Q: The target is UPF0179 protein Cmaq_1008 from Thermoproteaceae: MVTVTLISKPQARVGGNFRVIKIPEECYRCKLYGICMGRLRPGRAYRITEVRPLKYPSPYKCLLNGDEMVPVVVEEENLILPIKLPYIIEGSITSFDKSWCICHPCPSEEALPSRVKIIKVIDRRQCGSGWFFLVEAKPLD

The starting nanobody, numbered sequentially, is: QVQLVESGGGLVQPGRSLRLSCAASGYTISKDIMAWYRQAPGKQRELVASIIPRDSTEYADSVKGRFTISRDNGKNTVYLQMNSLKPEDTAVYYCNVRLEDYWGQGTQVTVSS

In silico complex, binder last:
Amino acid sequence: MVTVTLISKPQARVGGNFRVIKIPEECYRCKLYGICMGRLRPGRAYRITEVRPLKYPSPYKCLLNGDEMVPVVVEEENLILPIKLPYIIEGSITSFDKSWCICHPCPSEEALPSRVKIIKVIDRRQCGSGWFFLVEAKPLD
Amino acid sequence: QVQLVESGGGLVQPGRSLRLSCAASGYTISKDIMAWYRQAPGKQRELVASIIPRDSTEYADSVKGRFTISRDNGKNTVYLQMNSLKPEDTAVYYCNVRLEDYWGQGTQVTVSS
Repeated sequence: MVTVTLISKPQARVGGNFRVIKIPEECYRCKLYGICMGRLRPGRAYRITEVRPLKYPSPYKCLLNGDEMVPVVVEEENLILPIKLPYIIEGSITSFDKSWCICHPCPSEEALPSRVKIIKVIDRRQCGSGWFFLVEAKPLD
Repeated sequence: QVQLVESGGGLVQPGRSLRLSCAASGYTISKDIMAWYRQAPGKQRELVASIIPRDSTEYADSVKGRFTISRDNGKNTVYLQMNSLKPEDTAVYYCNVRLEDYWGQGTQVTVSS
């Protein structure tokens, strides 16, 4: 998923990536929230694909560290997820069942999607008396 | 495809008022930082005023109390009300969309006797 957000100027580099672990409490009361951290999902990872450099000074600074904030285009990174279905089709869309996470470590509950697009089947592994697919999947939510 | 069109500039006497408009097309301004910048001959372009979602505003010290930025989301338009104009306000005024980094072509404001 592609979005535009703000990031601190020292971190604003094409090809850079970052993970949102937890949104800092200060960000929820920041006037920039809706155009900054409010555009990102806790527990998801992002890659910077474009930096929109500040040509002229801006009054908007990060509430946490005082850095000048720079607009960036980010792409959400795919997830590695266990899929416990009898068969799977690359390119298909499926509902994700968090009970499948017993078979393989998942992202935090906040980061779990309800629907995904299957990008690549990585492996097929044993889980109890059955099997599951380990996949690279694009979150749709 | 995104266009920002400034209007409302002109020649006025000191102490008078002007209202600049910036009409946007191909982009919804309510979700971005909208700003007015100005550039006088031989000087660097400087921030005049900006407005973010929920209508929080910032102003350059030189215009505080005289200029007011506002927007009409229904018309997808940003305004700059300029009162008590001074010769020092003479410049080309530019509209800017910050997150998408679009600029208008500018409108001339001249304050002179």

A: All structures and binding effects here are computer predictions, not measurements.

Q: The first round is E58→Y + R98→N. Binder E58 forms a salt bridge with target K31 and touches P59, while binder R98 lies against target L54 and P71. What happens?

A: Predicted binding is sharply reduced, with no reliable placement for the nanobody. Losing a charge pair and shortening residue 98 could both contribute.

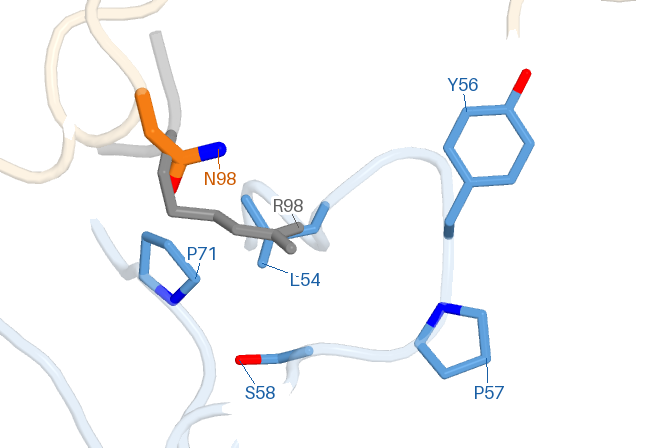
R98→N near target L54 and P71, with the old side chain gray, the new one orange and target residues blue. These views use one predicted model apiece and draw its polar contacts as dashes; a bond that most other predictions lack is treated as absent in the text.

Q: Again from the start, what about S50→P + P53→M + R98→N? Binder S50 hydrogen-bonds to target Y60, and binder P53 rests on target I35.

A: The modelled interface deteriorates badly, and the pose is uncertain. Proline cannot supply serine's hydrogen bond and may distort the strand.

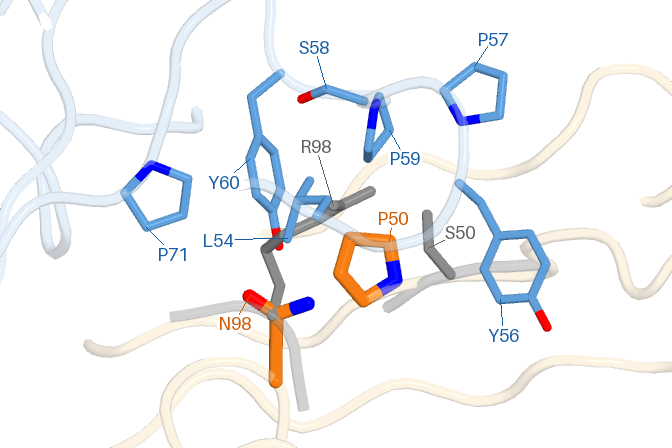
R98→N and S50→P near target L54, P59 and Y60.

Q: Next is I52→T + N96→W + R98→Y. Binder I52 touches target K31 and Y60; binder N96 has no consistent partner.

A: Predicted binding is improved, making this the working design. T52 still touches target Y60, and W96 reaches target L54. Y98 contacts target L6, I35, L54, Y60 and P71 and hydrogen-bonds to the M69 backbone. Aromatic rings plausibly suit this largely nonpolar patch, though no replacement is tested alone.

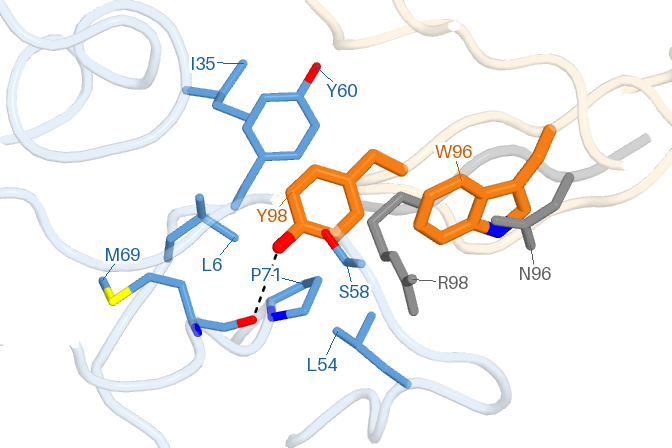
R98→Y and N96→W near target L6, I35, L54 and M69.

Q: And S50→V + R54→W + S56→D? Binder S50 bonds to target Y60. Binder R54 now hydrogen-bonds to the backbone of target Y28 and C30 and touches Y33, while binder S56 touches target K31.

A: Computed binding goes up, and these replacements are kept. V50 sits against target P59 and Y60, and W54 only grazes target K31, Y33 and G34. D56 takes over the salt bridge to target K31 from binder E58. Broader packing by binder W96 and Y98 may offset the lost hydrogen bonds.

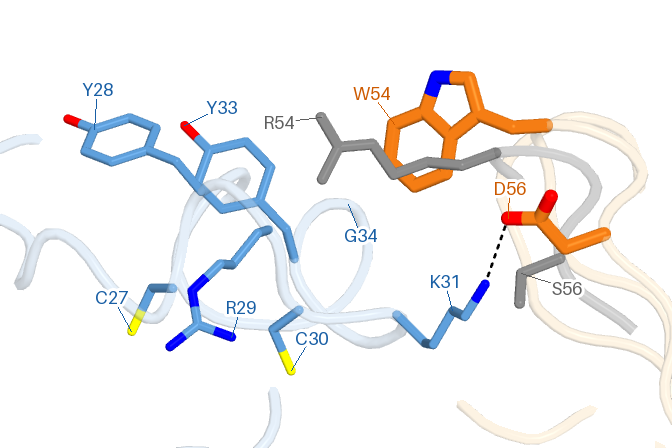
R54→W and S56→D near target Y28, C30, K31 and Y33.

Q: What about D56→E + Y98→L + D101→S? Binder D56 pairs with target K31, and binder D101 touches target R52. Binder Y98 fills the nonpolar patch, hydrogen-bonding to target S58 and the M69 backbone.

A: This variant is predicted to bind far more weakly and has no dependable pose. Glutamate preserves the charge, so losing tyrosine's ring and hydroxyl is a likelier cause.

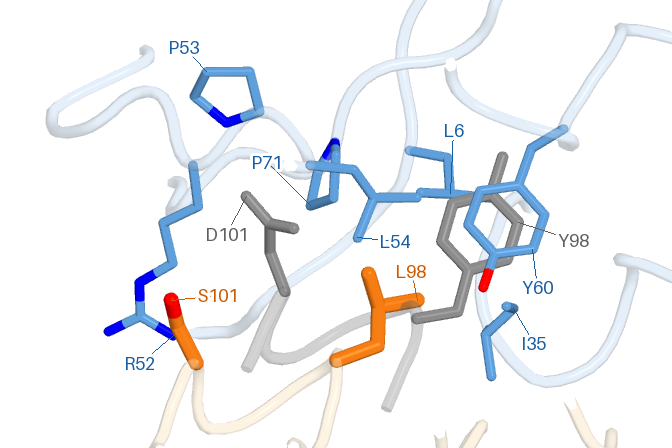
Y98→L and D101→S near target L6, I35, R52 and L54.

Q: Then V50→S + E100→L? Binder V50 contacts target P59 and Y60, and binder E100 has a salt bridge with target R52.

A: The modelled interface improves, giving a new working design. S50 regains its hydrogen bond to target Y60, while L100 merely brushes target R52. The salt bridge to target K31 returns from binder D56 to E58. The restored hydrogen bond may help, and the charge pair at 100 appears dispensable.

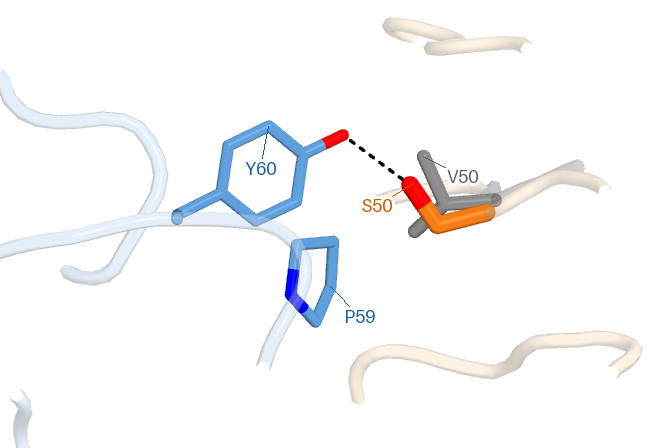
V50→S beside target P59 and Y60.

Q: How does D32→Y + L99→V + D101→M fare? Binder D32 touches target I35, and binder D101 now touches target L54. Binder L99 nestles among target V4, T5, L6, I35 and R39, its backbone hydrogen-bonded to R52.

A: Computed binding goes down steeply, with no trustworthy pose. Valine may be too short for leucine's site, or tyrosine too bulky at 32.

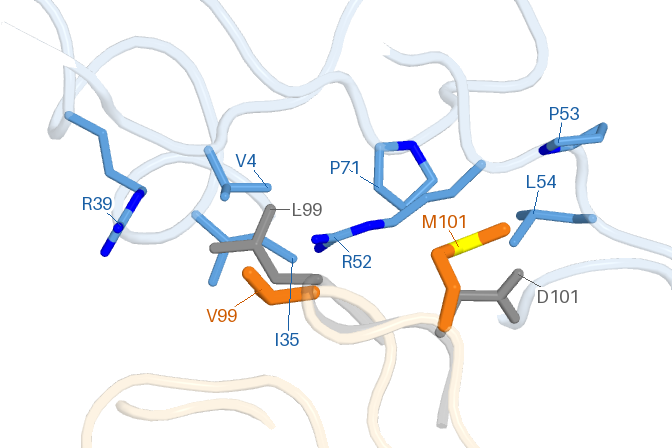
L99→V and D101→M, overlaid on the earlier pose, near target V4, I35 and L54.

Q: And I33→Y + Y98→M? Binder I33 lies against target L32, I35 and Y60, all but the last also touched by binder Y98.

A: Predicted binding is greatly reduced, and the placement is unresolved. A ring at 33 may crowd the site, while methionine cannot reproduce tyrosine's hydrogen bonds.

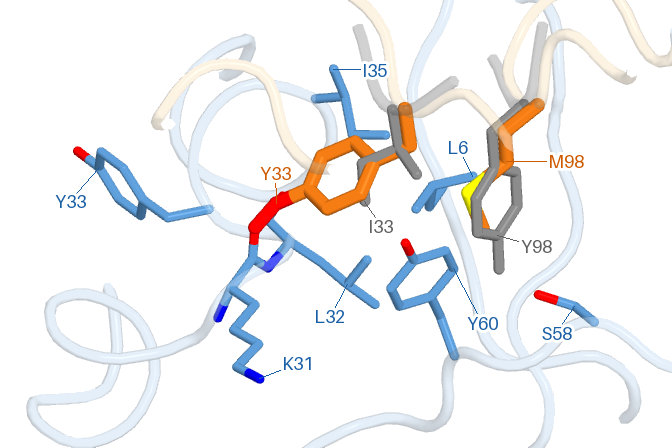
Y98→M and I33→Y near target L32, I35 and Y60.

Q: What of K31→H + T52→Y + E58→H? Binder K31 skims target G34 and I35. Binder T52 and E58 touch target Y60, and E58 pairs with target K31.

A: The modelled interface deteriorates severely, leaving no convincing pose. Histidine gives up the negative charge facing the target's lysine, and tyrosine may not fit at 52.

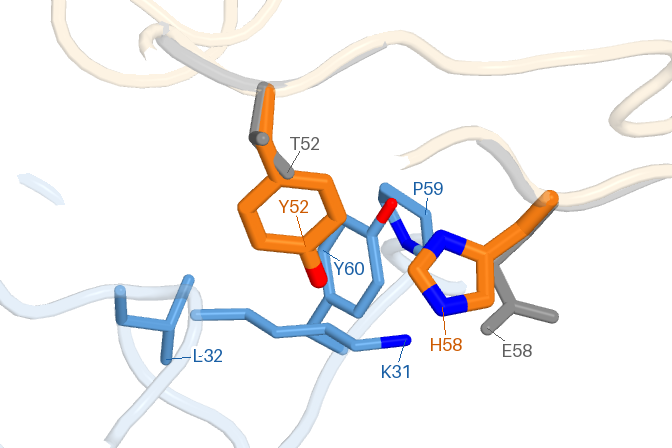
T52→Y and E58→H, overlaid on the earlier pose, near target K31 and Y60.

Q: Next comes I33→D + T52→V + L99→A. Binder I33 and L99 share target I35, while binder T52 touches target Y60.

A: It is predicted to bind much more weakly, without a settled pose. Aspartate brings charge to a nonpolar surface, and alanine probably leaves a gap.

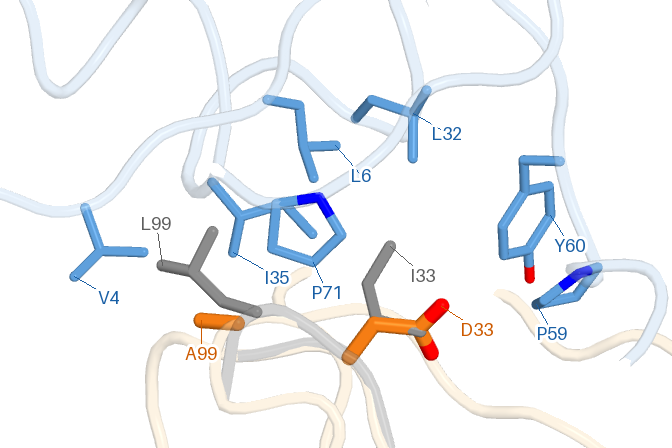
L99→A and I33→D, overlaid on the earlier pose, near target L6, L32 and I35.

Q: What about D56→S + W96→N + Y98→L? Binder D56 touches target K31; binder W96 and Y98 both contact target P59.

A: Computed binding goes down a long way, and the pose is unreliable. Removing both aromatic rings likely strips away important packing.

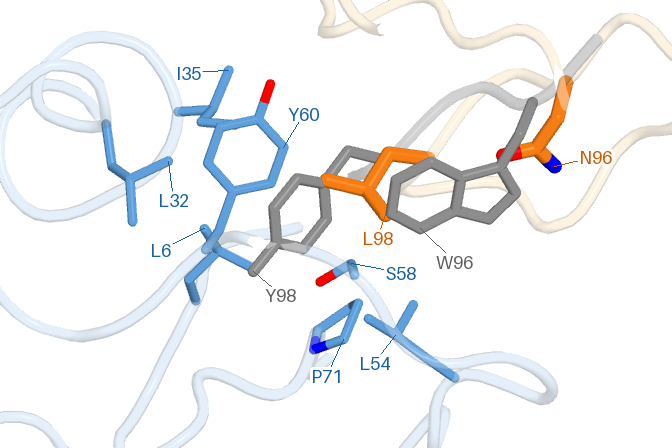
Y98→L and W96→N near target I35, L54 and Y60.

Q: And T52→I + Y98→F + L100→D? Binder T52 touches target Y60, binder Y98 bonds to target S58 and M69, and binder L100 grazes target R52.

A: Predicted binding is strongly reduced. I52 adds contact with target K31, and D100 forms a salt bridge with target R52. F98, however, retains only target L6, L54 and P71, without hydrogen bonds, and binder L99 loses target T5 and R39. This suggests that tyrosine's hydroxyl helps seat the loop.

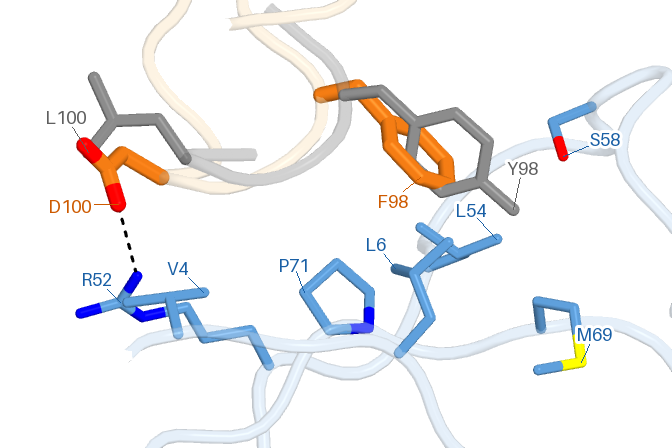
Y98→F and L100→D near target R52, S58 and M69.

Q: How about S50→R + D56→L + L100→F? Binder S50 bonds to target Y60, while binder D56 and L100 border target K31 and R52, respectively.

A: The modelled interface deteriorates markedly, with no clear placement. Arginine may be too large where both serine and valine fit.

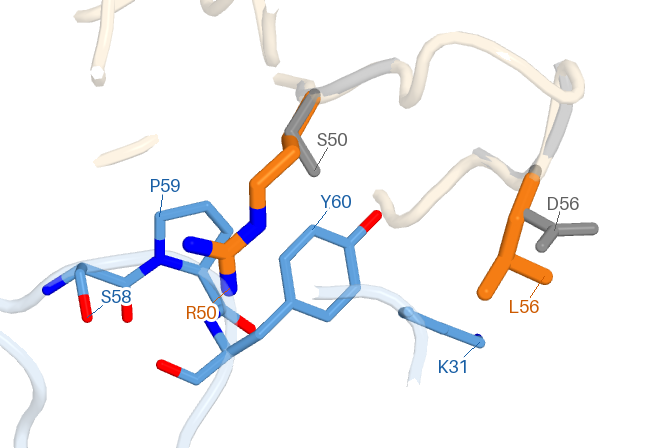
S50→R and D56→L, overlaid on the earlier pose, near target K31, P59 and Y60.

Q: Then E58→D + Y98→G + L100→P? Binder E58 pairs with target K31, binder Y98 covers the nonpolar patch, and binder L100 lightly touches target R52.

A: Computed binding goes down heavily. D58 has no stable partner, perhaps being too short, and P100 still just skims target R52. G98 makes only a backbone hydrogen bond to target Y60, while binder S50 loses its bond to that residue. New contacts nearby apparently cannot replace the ring.

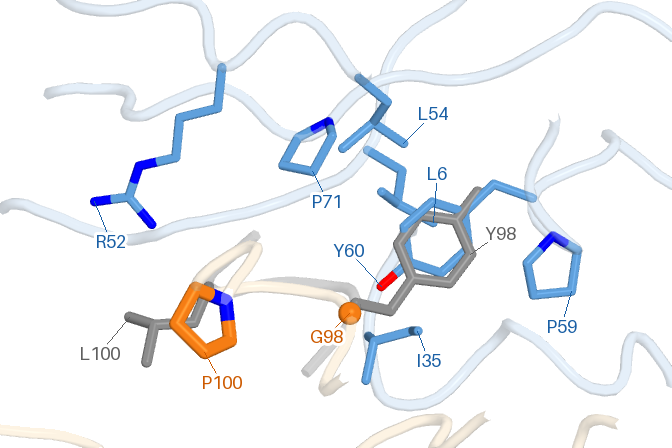
Y98→G and L100→P near target R52, L54 and Y60.

Q: What does I33→L + L99→N do? Binder I33 contacts target L32, I35 and Y60, and binder L99 reaches target V4 and L6.

A: The variant is predicted to bind far more weakly, its pose undetermined. Polar asparagine seems ill suited to leucine's nonpolar neighbours, though altered branching at 33 may also matter.

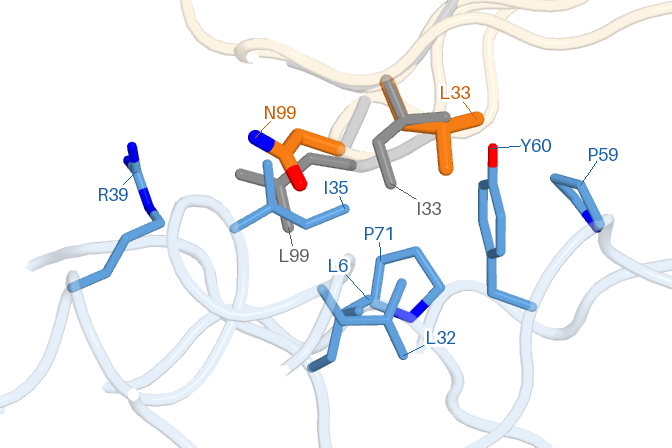
L99→N and I33→L, overlaid on the earlier pose, near target L6, I35 and Y60.

Q: And D32→N + D56→S + Y98→A? Binder D32 and Y98 touch target I35; binder D56 touches target K31.

A: Predicted binding is drastically reduced, and no credible pose emerges. Alanine probably leaves the patch uncovered, although two negative charges also disappear.

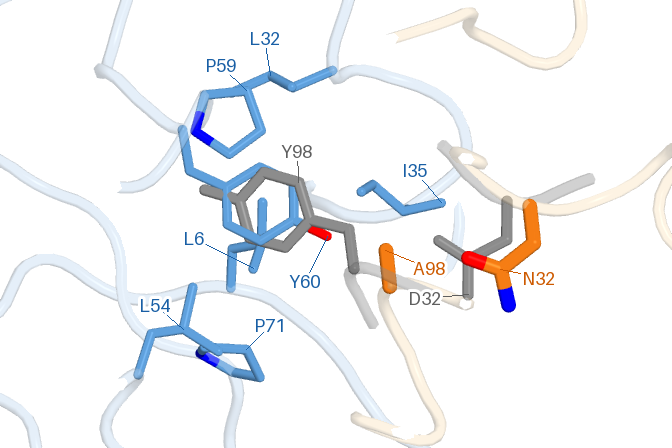
Y98→A and D32→N near target L32, I35 and L54.

Q: What about Y98→I + L99→Q + L100→Y? Binder Y98 and L99 share target L6 and I35, and binder L100 brushes target R52.

A: The modelled interface deteriorates greatly, with the placement in doubt. Losing the tyrosine at 98 while making 99 polar plausibly undermines the loop's grip.

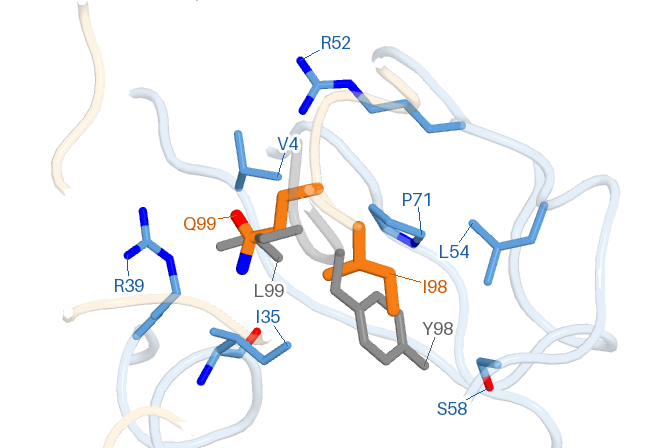
Y98→I and L99→Q, overlaid on the earlier pose, near target V4, I35 and P71.

Q: Which design comes out best?

A: The working design from the sixth round, carrying I52→T + R54→W + S56→D + N96→W + R98→Y + E100→L. It is predicted to bind much more tightly than the start, with moderate confidence in its interface: QVQLVESGGGLVQPGRSLRLSCAASGYTISKDIMAWYRQAPGKQRELVASITPWDDTEYADSVKGRFTISRDNGKNTVYLQMNSLKPEDTAVYYCWVYLLDYWGQGTQVTVSS

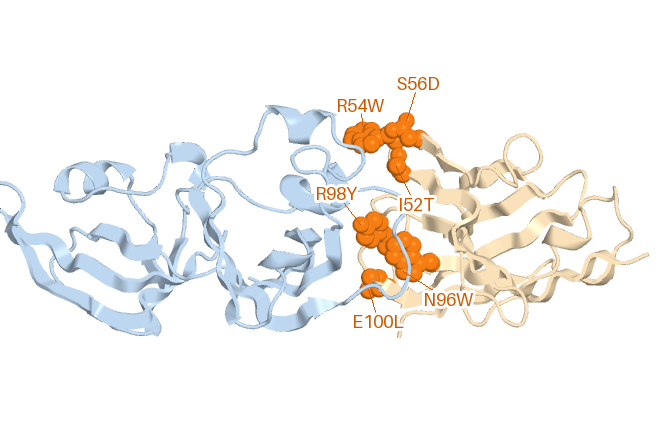
The final complex, with the target pale blue, the binder pale orange and side chains differing from the start as orange spheres.

Q: What does this target want from a binder?

A: The predictions favor a CDR3 loop with tyrosine at 98, covering the target's nonpolar patch around L6, I35, L54 and P71 and hydrogen-bonding to S58 and the M69 backbone. Beside it they favor leucine at 99 against target V4 and L6, with isoleucine at 33 against target L32, I35 and Y60.

Around that core, the favored binder has tryptophan at 96 on target P59, small side chains at 50 and 52 beside target Y60, and an acidic residue within reach of target K31. Binder framework residues Y37, R45, L47 and W103 meet the target's Y56 to P59 stretch.

The predictions argue against giving up tyrosine at 98, shortening or adding polarity at 99, placing charge or a ring at 33, and crowding 50 or 52. A salt bridge from position 100 seems optional. Because every round combines replacements, these preferences for individual positions remain inferences.